# A minibinder for ferrous iron transport protein A

Our target is ferrous iron transport protein A, from Bacillota.

Target sequence: MPLSMVNPGQSVILKSIRWGSKLRKKLYDMGLTEGVKITVISDNINGAFIINVRGSRVVLGSSLTNQIIVDVI

Starting minibinder: SESEELVIFLFNLDSALDEDEAKKRIEEILENFGYEVKIEDSKKDDDGEWIFRFKARDKKTKKEYEVRALVINGNAILIALERKRSQ

Modelled complex:
Amino acid sequence: MPLSMVNPGQSVILKSIRWGSKLRKKLYDMGLTEGVKITVISDNINGAFIINVRGSRVVLGSSLTNQIIVDVI
Amino acid sequence: SESEELVIFLFNLDSALDEDEAKKRIEEILENFGYEVKIEDSKKDDDGEWIFRFKARDKKTKKEYEVRALVINGNAILIALERKRSQ
Repeated sequence: MPLSMVNPGQSVILKSIRWGSKLRKKLYDMGLTEGVKITVISDNINGAFIINVRGSRVVLGSSLTNQIIVDVI
Repeated sequence: SESEELVIFLFNLDSALDEDEAKKRIEEILENFGYEVKIEDSKKDDDGEWIFRFKARDKKTKKEYEVRALVINGNAILIALERKRSQ
């Protein structure tokens, strides 16, 4: 499911990113790799999602959250 | 936690940005999230992508962050705010 549909307080697993390979590679180098746990902290804050990944806070523009695919559990 | 603080912003824009437009948009993003921005330096890397380095201050907590911002393919903005724990 798209990350945009995940509720605050939920944790999910990163499945894929539908962005171009160059941006995906930069995100991969930063630890946003397939299989990583994502916890949603806030949604719809100034048009963005706030998530926690590996202890770091990540703020994602709304156009991005539709393009990040996660598995619920 | 006891690790370094790292905050990352990722935004995809509709159109490619030049240097001045990218700087303005980065400032707008950070200001919308409660940071004061002090711009220090910019340059183009070997791949032709803009890199900005500056400082940002969280208005609420007063914490200062070293900021690196990268524009990828002219329309994707990656902003990393880092603060080394010194307390």

Every structure and outcome here reflects how a prediction model sees the interface, and none comes from an experiment.

## The first strand and its neighbors

Let's begin with L10I. The modelled interface improves, and this becomes the running best. The binder's Leu10, in its first strand, makes backbone hydrogen bonds with the target's Val59 and Gly61 and rests against Leu27 and Leu60. Isoleucine keeps all that and also reaches the target's Trp19, Val58 and Leu64. Its branched shape suits a strand and may fit this hydrophobic patch better.

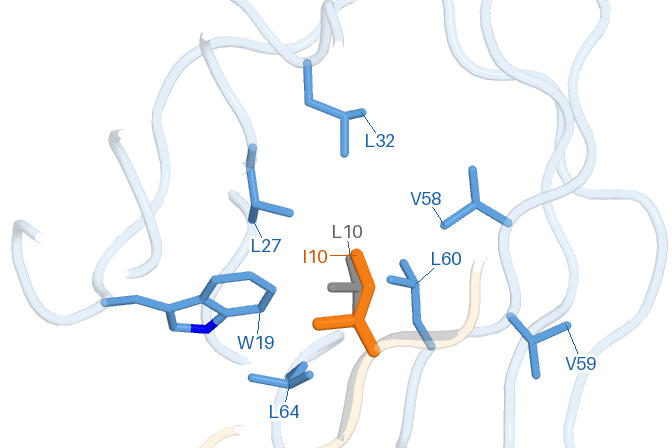
L10I, with the old side chain gray, the new one orange, and target residues including Trp19, Leu27, Val58 and Leu60 blue. Each close-up shows one of several predicted models, with close polar atoms joined by dashes; a bond that most other predictions lack is treated as absent in the text.

Next, I8L/L78E underperforms in silico. Leucine at binder position 8 still touches the target's Met30 and Val58, but the backbone hydrogen bond to Arg57 goes. In the binder's fifth strand, Glu78 gives up leucine's contact with the target's Met30, a poor partner for a charge. Either loss could matter.

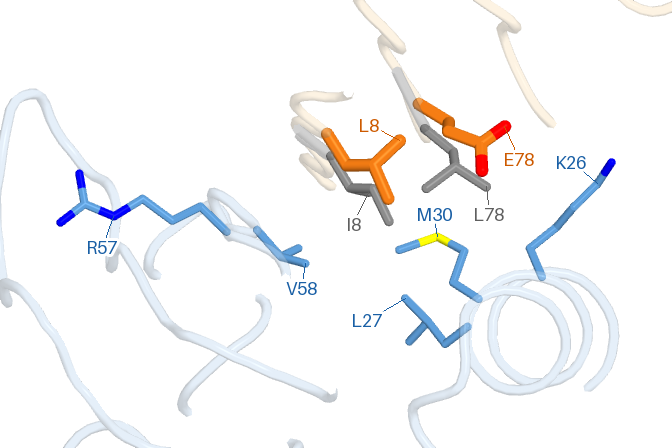
I8L/L78E beside the target's Lys26, Met30, Arg57 and Val58.

F9L/F11L/E49K is predicted to bind much worse, and the model cannot place it reliably. In the running best, both binder phenylalanines cover the target's Val59, while the binder's Glu49 forms a salt bridge with the target's Lys22. Smaller side chains and a reversed charge are both plausible culprits.

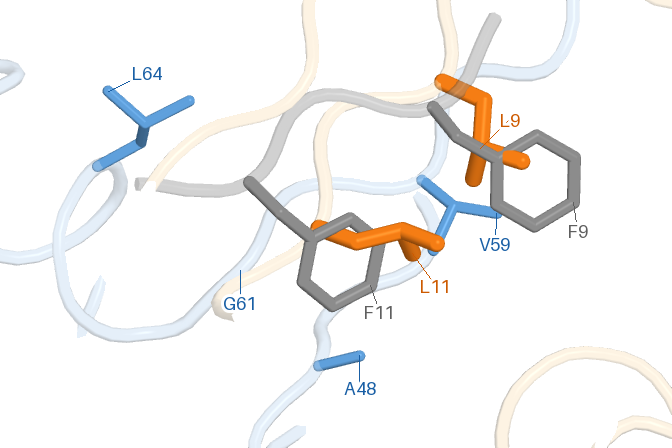
F9L and F11L near the target's Ala48, Val59, Gly61 and Leu64.

With F9Y/E49D, the modelled interface deteriorates. The binder's Tyr9 still meets the target's Val59, and its Asp49 still pairs with the target's Lys22. However, binder Phe11 loses target Val59, and binder Ile72 loses target Lys26. Perhaps even these conservative substitutions shift their neighbors.

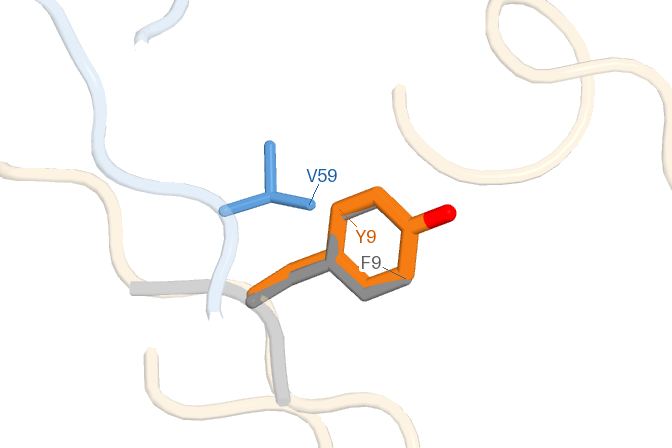
F9Y beside the target's Val59.

F9T/N12G is predicted to be very damaging, leaving the binding mode uncertain. Threonine offers less surface than the binder's Phe9 to cover the target's Val59. Glycine removes the side chain with which binder Asn12 touches target Leu64, and may also loosen the strand.

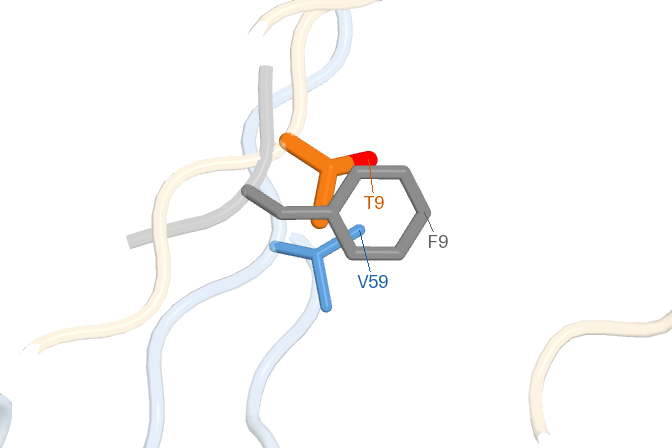
F9T near the target's Val59, with the variant laid onto the earlier design's pose.

## The edge along the target's helix

Now take I8Q/N75M, which outperforms the running best in silico and replaces it. The binder's Gln8 preserves isoleucine's contacts with the target's Met30 and Val58, along with the backbone pairing. In the fifth strand, binder Asn75 has no stable partner, whereas methionine's long, nonpolar side chain reaches the target's Lys22 and Leu23. Nearby contacts also rearrange, and we cannot divide the credit.

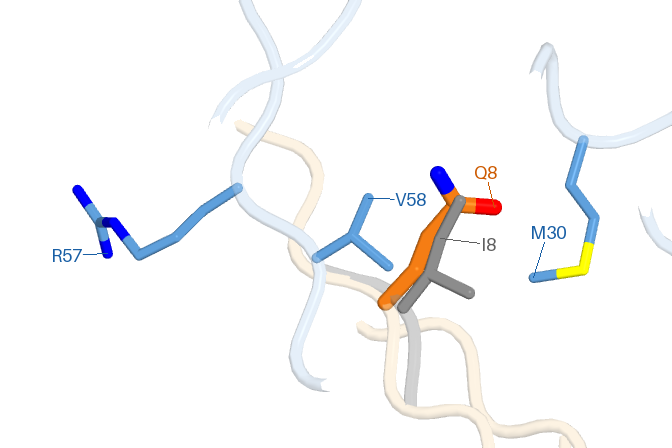
I8Q among the target's Met30, Arg57 and Val58.

F33L/L78V underperforms badly in silico, with no dependable placement. Phe33, on the binder's helix, lies against the target's Ile45, Asn46 and Val59, while binder Leu78 meets the target's Lys26 and Met30. Shrinking both may remove support from either side of the paired strands.

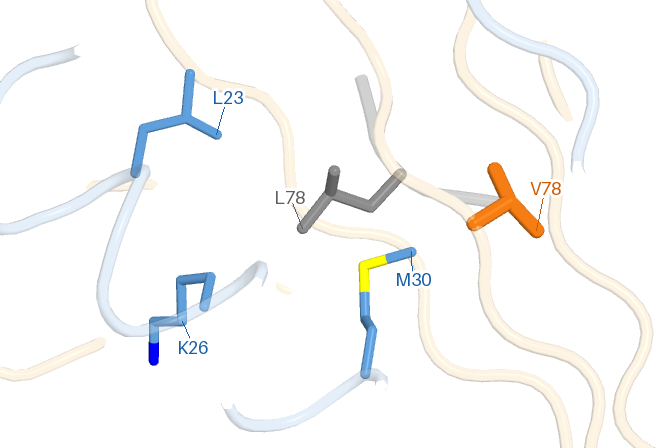
L78V near the target's Leu23, Lys26 and Met30.

## The hydrophobic center and the adjoining loop

For F9E/I10T/F33K, the prediction is much worse binding and no trustworthy complex. The binder's Phe9 and Phe33 both touch the target's Val59, and its Ile10 faces the patch around the target's Leu27 and Leu60. Burying two charges and a hydroxyl on these surfaces would probably be costly.

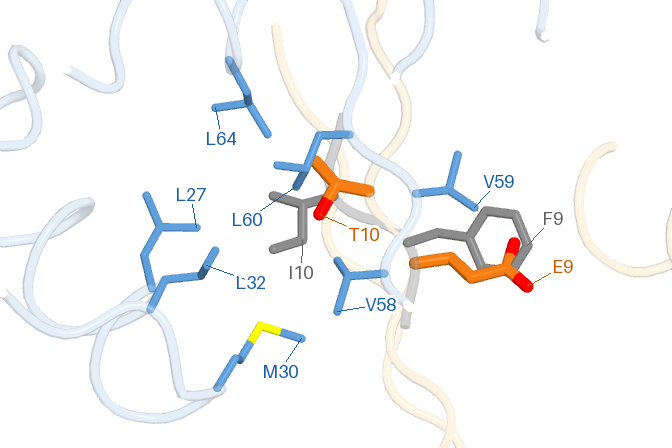
I10T and F9E near the target's Leu27, Val58, Val59 and Leu60.

The modelled interface deteriorates sharply with V7T/S42A. Binder position 7, in the loop before the first strand, only grazes the target's Arg57 as either valine or threonine, and position 42 has no lasting target contact. Elsewhere, binder Met75 trades target Lys22 for Trp19, and binder Leu78 loses target Lys26. These shifts do not readily explain so large a drop.

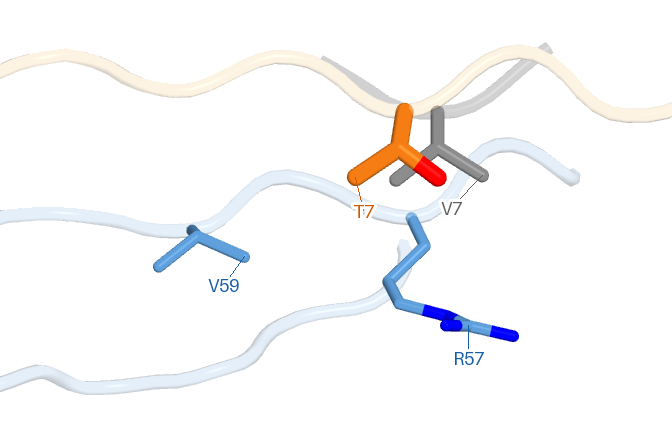
V7T beside the target's Arg57 and Val59.

L6W/F9D/F11Y is predicted to be highly damaging, and its position on the target is unresolved. Tryptophan adds bulk where the binder's Leu6 just brushes the target's Ser56 and Arg57. Aspartate replaces a ring that covers the target's Val59, and tyrosine adds a hydroxyl near its Ala48 and Gly61. The charge is a natural suspect, but it is not tested alone.

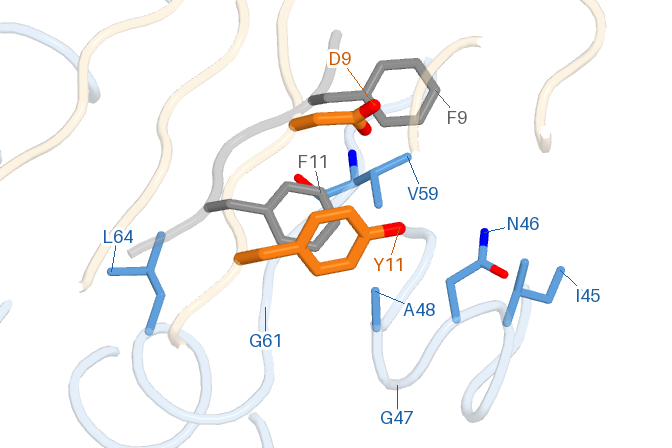
F11Y and F9D near the target's Asn46, Ala48, Val59 and Gly61.

L6F/I10A/I72V is predicted to be advantageous, and we carry all three substitutions forward. The binder's Phe6 remains at the fringe, and its Val72 keeps the contact with the target's Lys26. Binder Ala10 retains its backbone bonds, but of isoleucine's hydrophobic partners it keeps only the target's Met30. Meanwhile, binder Gln8 gains a hydrogen bond to the Met30 backbone, and binder Phe33 reaches target Ala48. Possibly a smaller side chain lets the neighbors settle in.

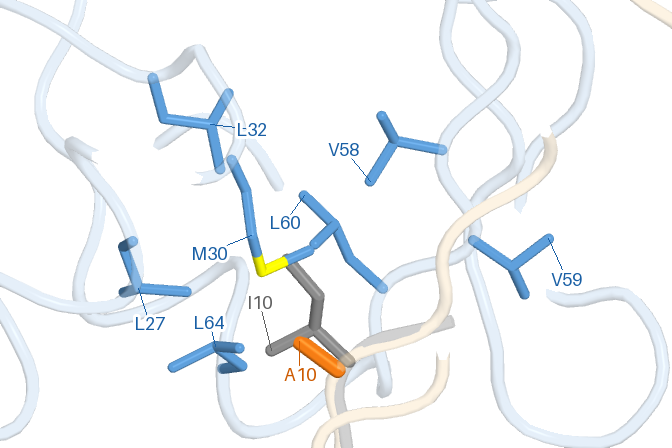
I10A facing the target's Leu27, Met30, Val58, Leu60 and Leu64.

Q8I/A10L/N12D is predicted to bind far worse. The binder's Leu10 reaches the target's Leu27, Val58 and Leu60, and binder Asp45 and Asp47 gain salt bridges to target Lys26. But binder Ile8 cannot make glutamine's side-chain hydrogen bond, Asp12 loses target Trp19, and Asn32 loses its bond to target Asn46. New contacts, then, do not guarantee a better prediction.

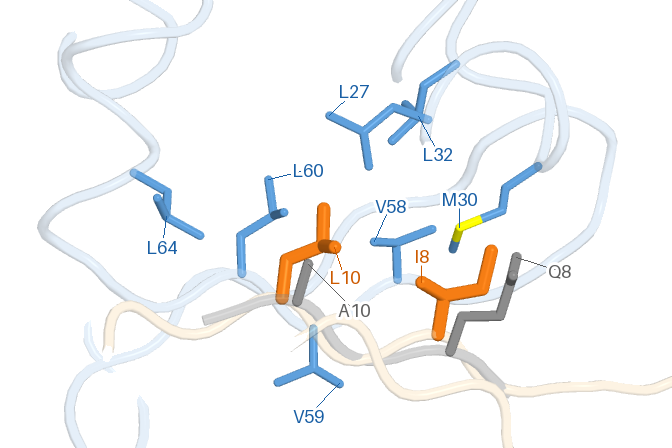
A10L and Q8I near the target's Leu27, Met30, Val58 and Leu60.

## The aromatic contacts around the target's Val59

F33W alone makes the modelled interface deteriorate severely, with no reliable arrangement of the two chains. The binder's Phe33 sits among the target's Ile45, Asn46, Ala48 and Val59. Tryptophan's larger ring may simply not fit there.

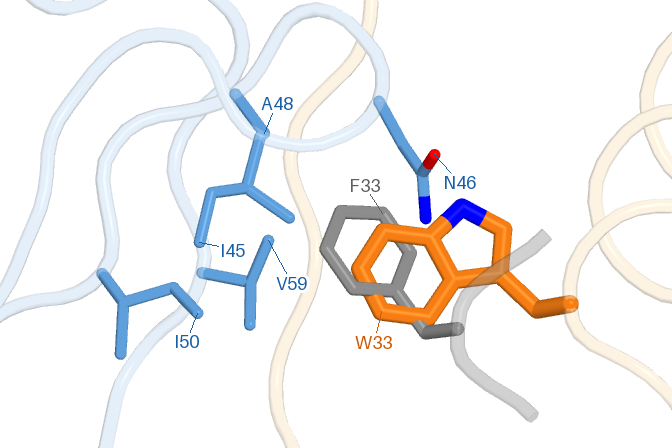
F33W among the target's Ile45, Asn46, Ala48, Ile50 and Val59.

E2G/F11R also underperforms by a wide margin in silico, and the binder docks differently. Its position 2 moves from skimming the target's Gly55 to skimming Arg18. Binder Arg11 finds no consistent partner, whereas phenylalanine covers the target's Ala48, Val59 and Gly61. That nonpolar surface probably has little to offer a charged side chain.

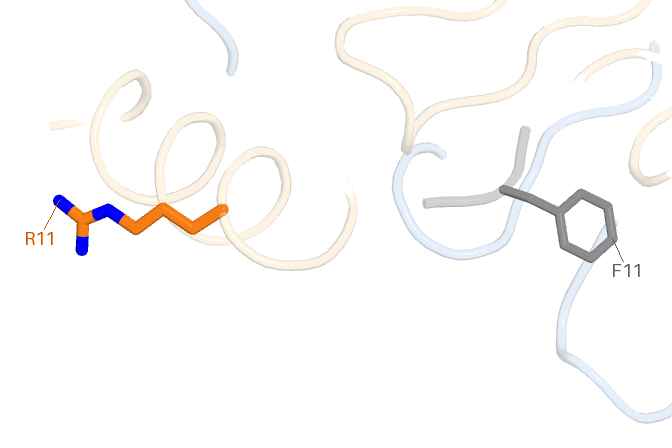
F11R, with the old binder laid onto the new pose and no target residue close enough to be drawn.

With A10F/F33V, predicted binding is far worse and the model settles on no convincing complex. A large ring at binder position 10 could crowd the paired strands near the target's Met30, while valine at 33 could leave the target's Val59 poorly covered.

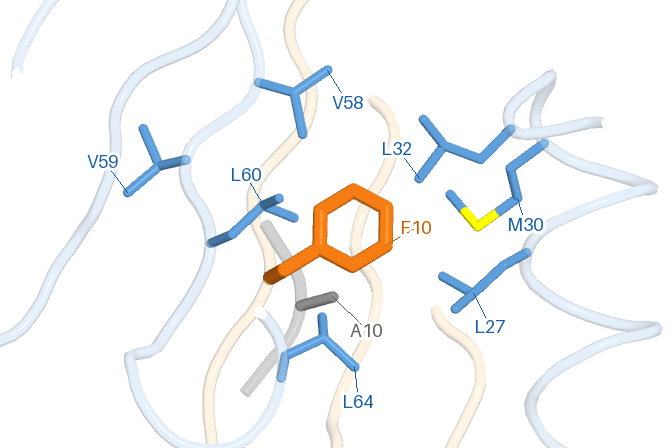
A10F facing the target's Leu27, Met30, Val58 and Leu60.

## The entrance to the first strand

On its own, Q8I is predicted to be very damaging. Isoleucine at binder position 8 keeps the backbone pairing and still touches the target's Met30 and Val58, but the hydrogen bond to the Met30 backbone disappears. Binder Ala10 also loses target Met30, and binder Phe33 loses target Ala48. In this setting, glutamine's amide seems to help hold the strand in place.

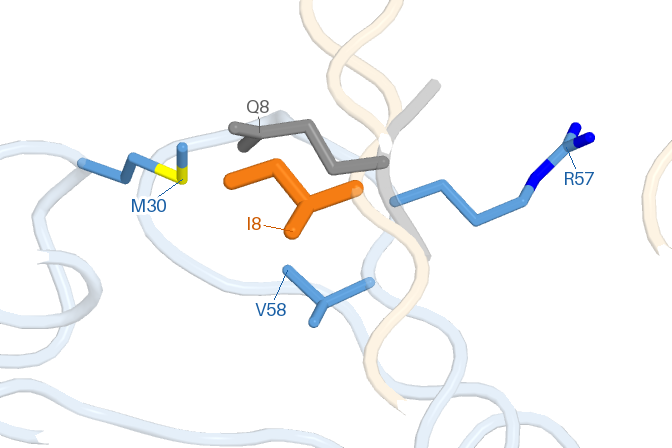
Q8I beside the target's Met30, Arg57 and Val58.

With V7T/S15K, the modelled interface improves, giving a new running best. Where valine only skims the target's Arg57, the binder's Thr7 bonds to that residue's backbone through both its own backbone and its hydroxyl, and leans on the target's Ser56. Binder Gln8 gives up its backbone bond to Arg57, and binder Phe6 now reaches the target's Ile50 and Val59. Binder position 15 has no stable target contact before or after. Remember that V7T fares poorly alongside S42A in an earlier background, so any benefit probably depends on context.

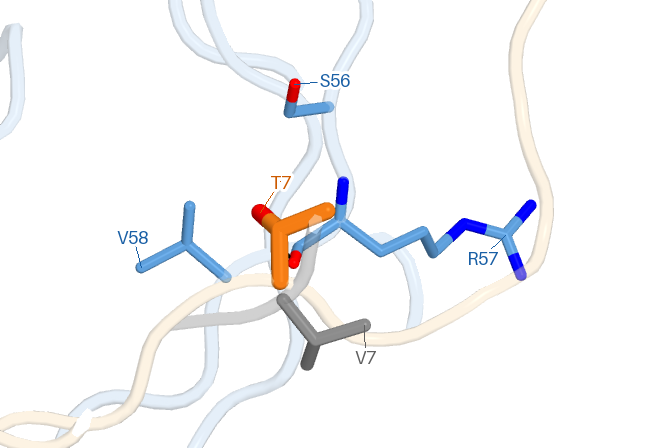
V7T beside the target's Ser56, Arg57 and Val58.

## What the target asks of a binder

That variant is the overall best. It carries L6F/V7T/I8Q/L10A/S15K/I72V/N75M, has a confidently modelled interface, and is predicted to bind far better than the starting design.

Final sequence: SESEEFTQFAFNLDKALDEDEAKKRIEEILENFGYEVKIEDSKKDDDGEWIFRFKARDKKTKKEYEVRALVVNGMAILIALERKRSQ

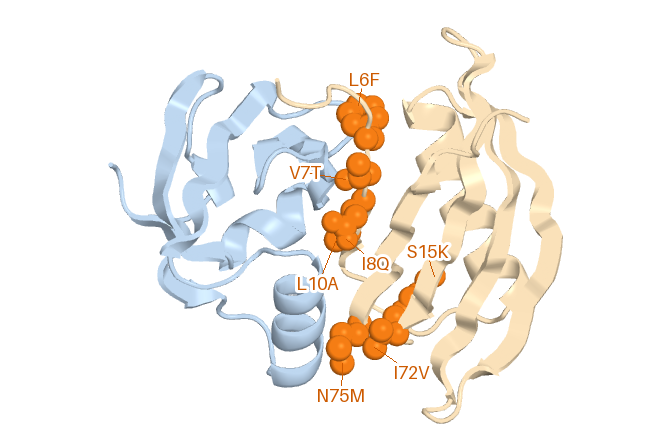
The final complex, with the target pale blue, the binder pale orange, and side chains that differ from the start as orange spheres.

So what do the predictions favor? At the center is a binder segment, positions 7 to 10, that pairs with the backbone of the target's Arg57, Val59 and Gly61. Glutamine at binder position 8 has direct support, apparently because it bonds to the target's Met30 backbone. Position 10 takes isoleucine or, in the best design, alanine, so filling that patch appears optional.

The predictions also favor phenylalanines at binder positions 9, 11 and 33, gathered around the target's Val59 and joined in the best design by Phe6. Every variant that replaces one of those three underperforms, though only F33W is tested alone.

Along the target's helix, the best design sets an acidic Glu49 against the target's Lys22 and Lys26, and nonpolar side chains at binder positions 70, 72, 75, 76 and 78 against those lysines and Leu23. The binder's Asn12 and Asn32 add hydrogen bonds at the edges.

The models argue against charges or smaller side chains in the aromatic cluster, tryptophan at binder position 33, and giving up Gln8 once its hydrogen bond has formed.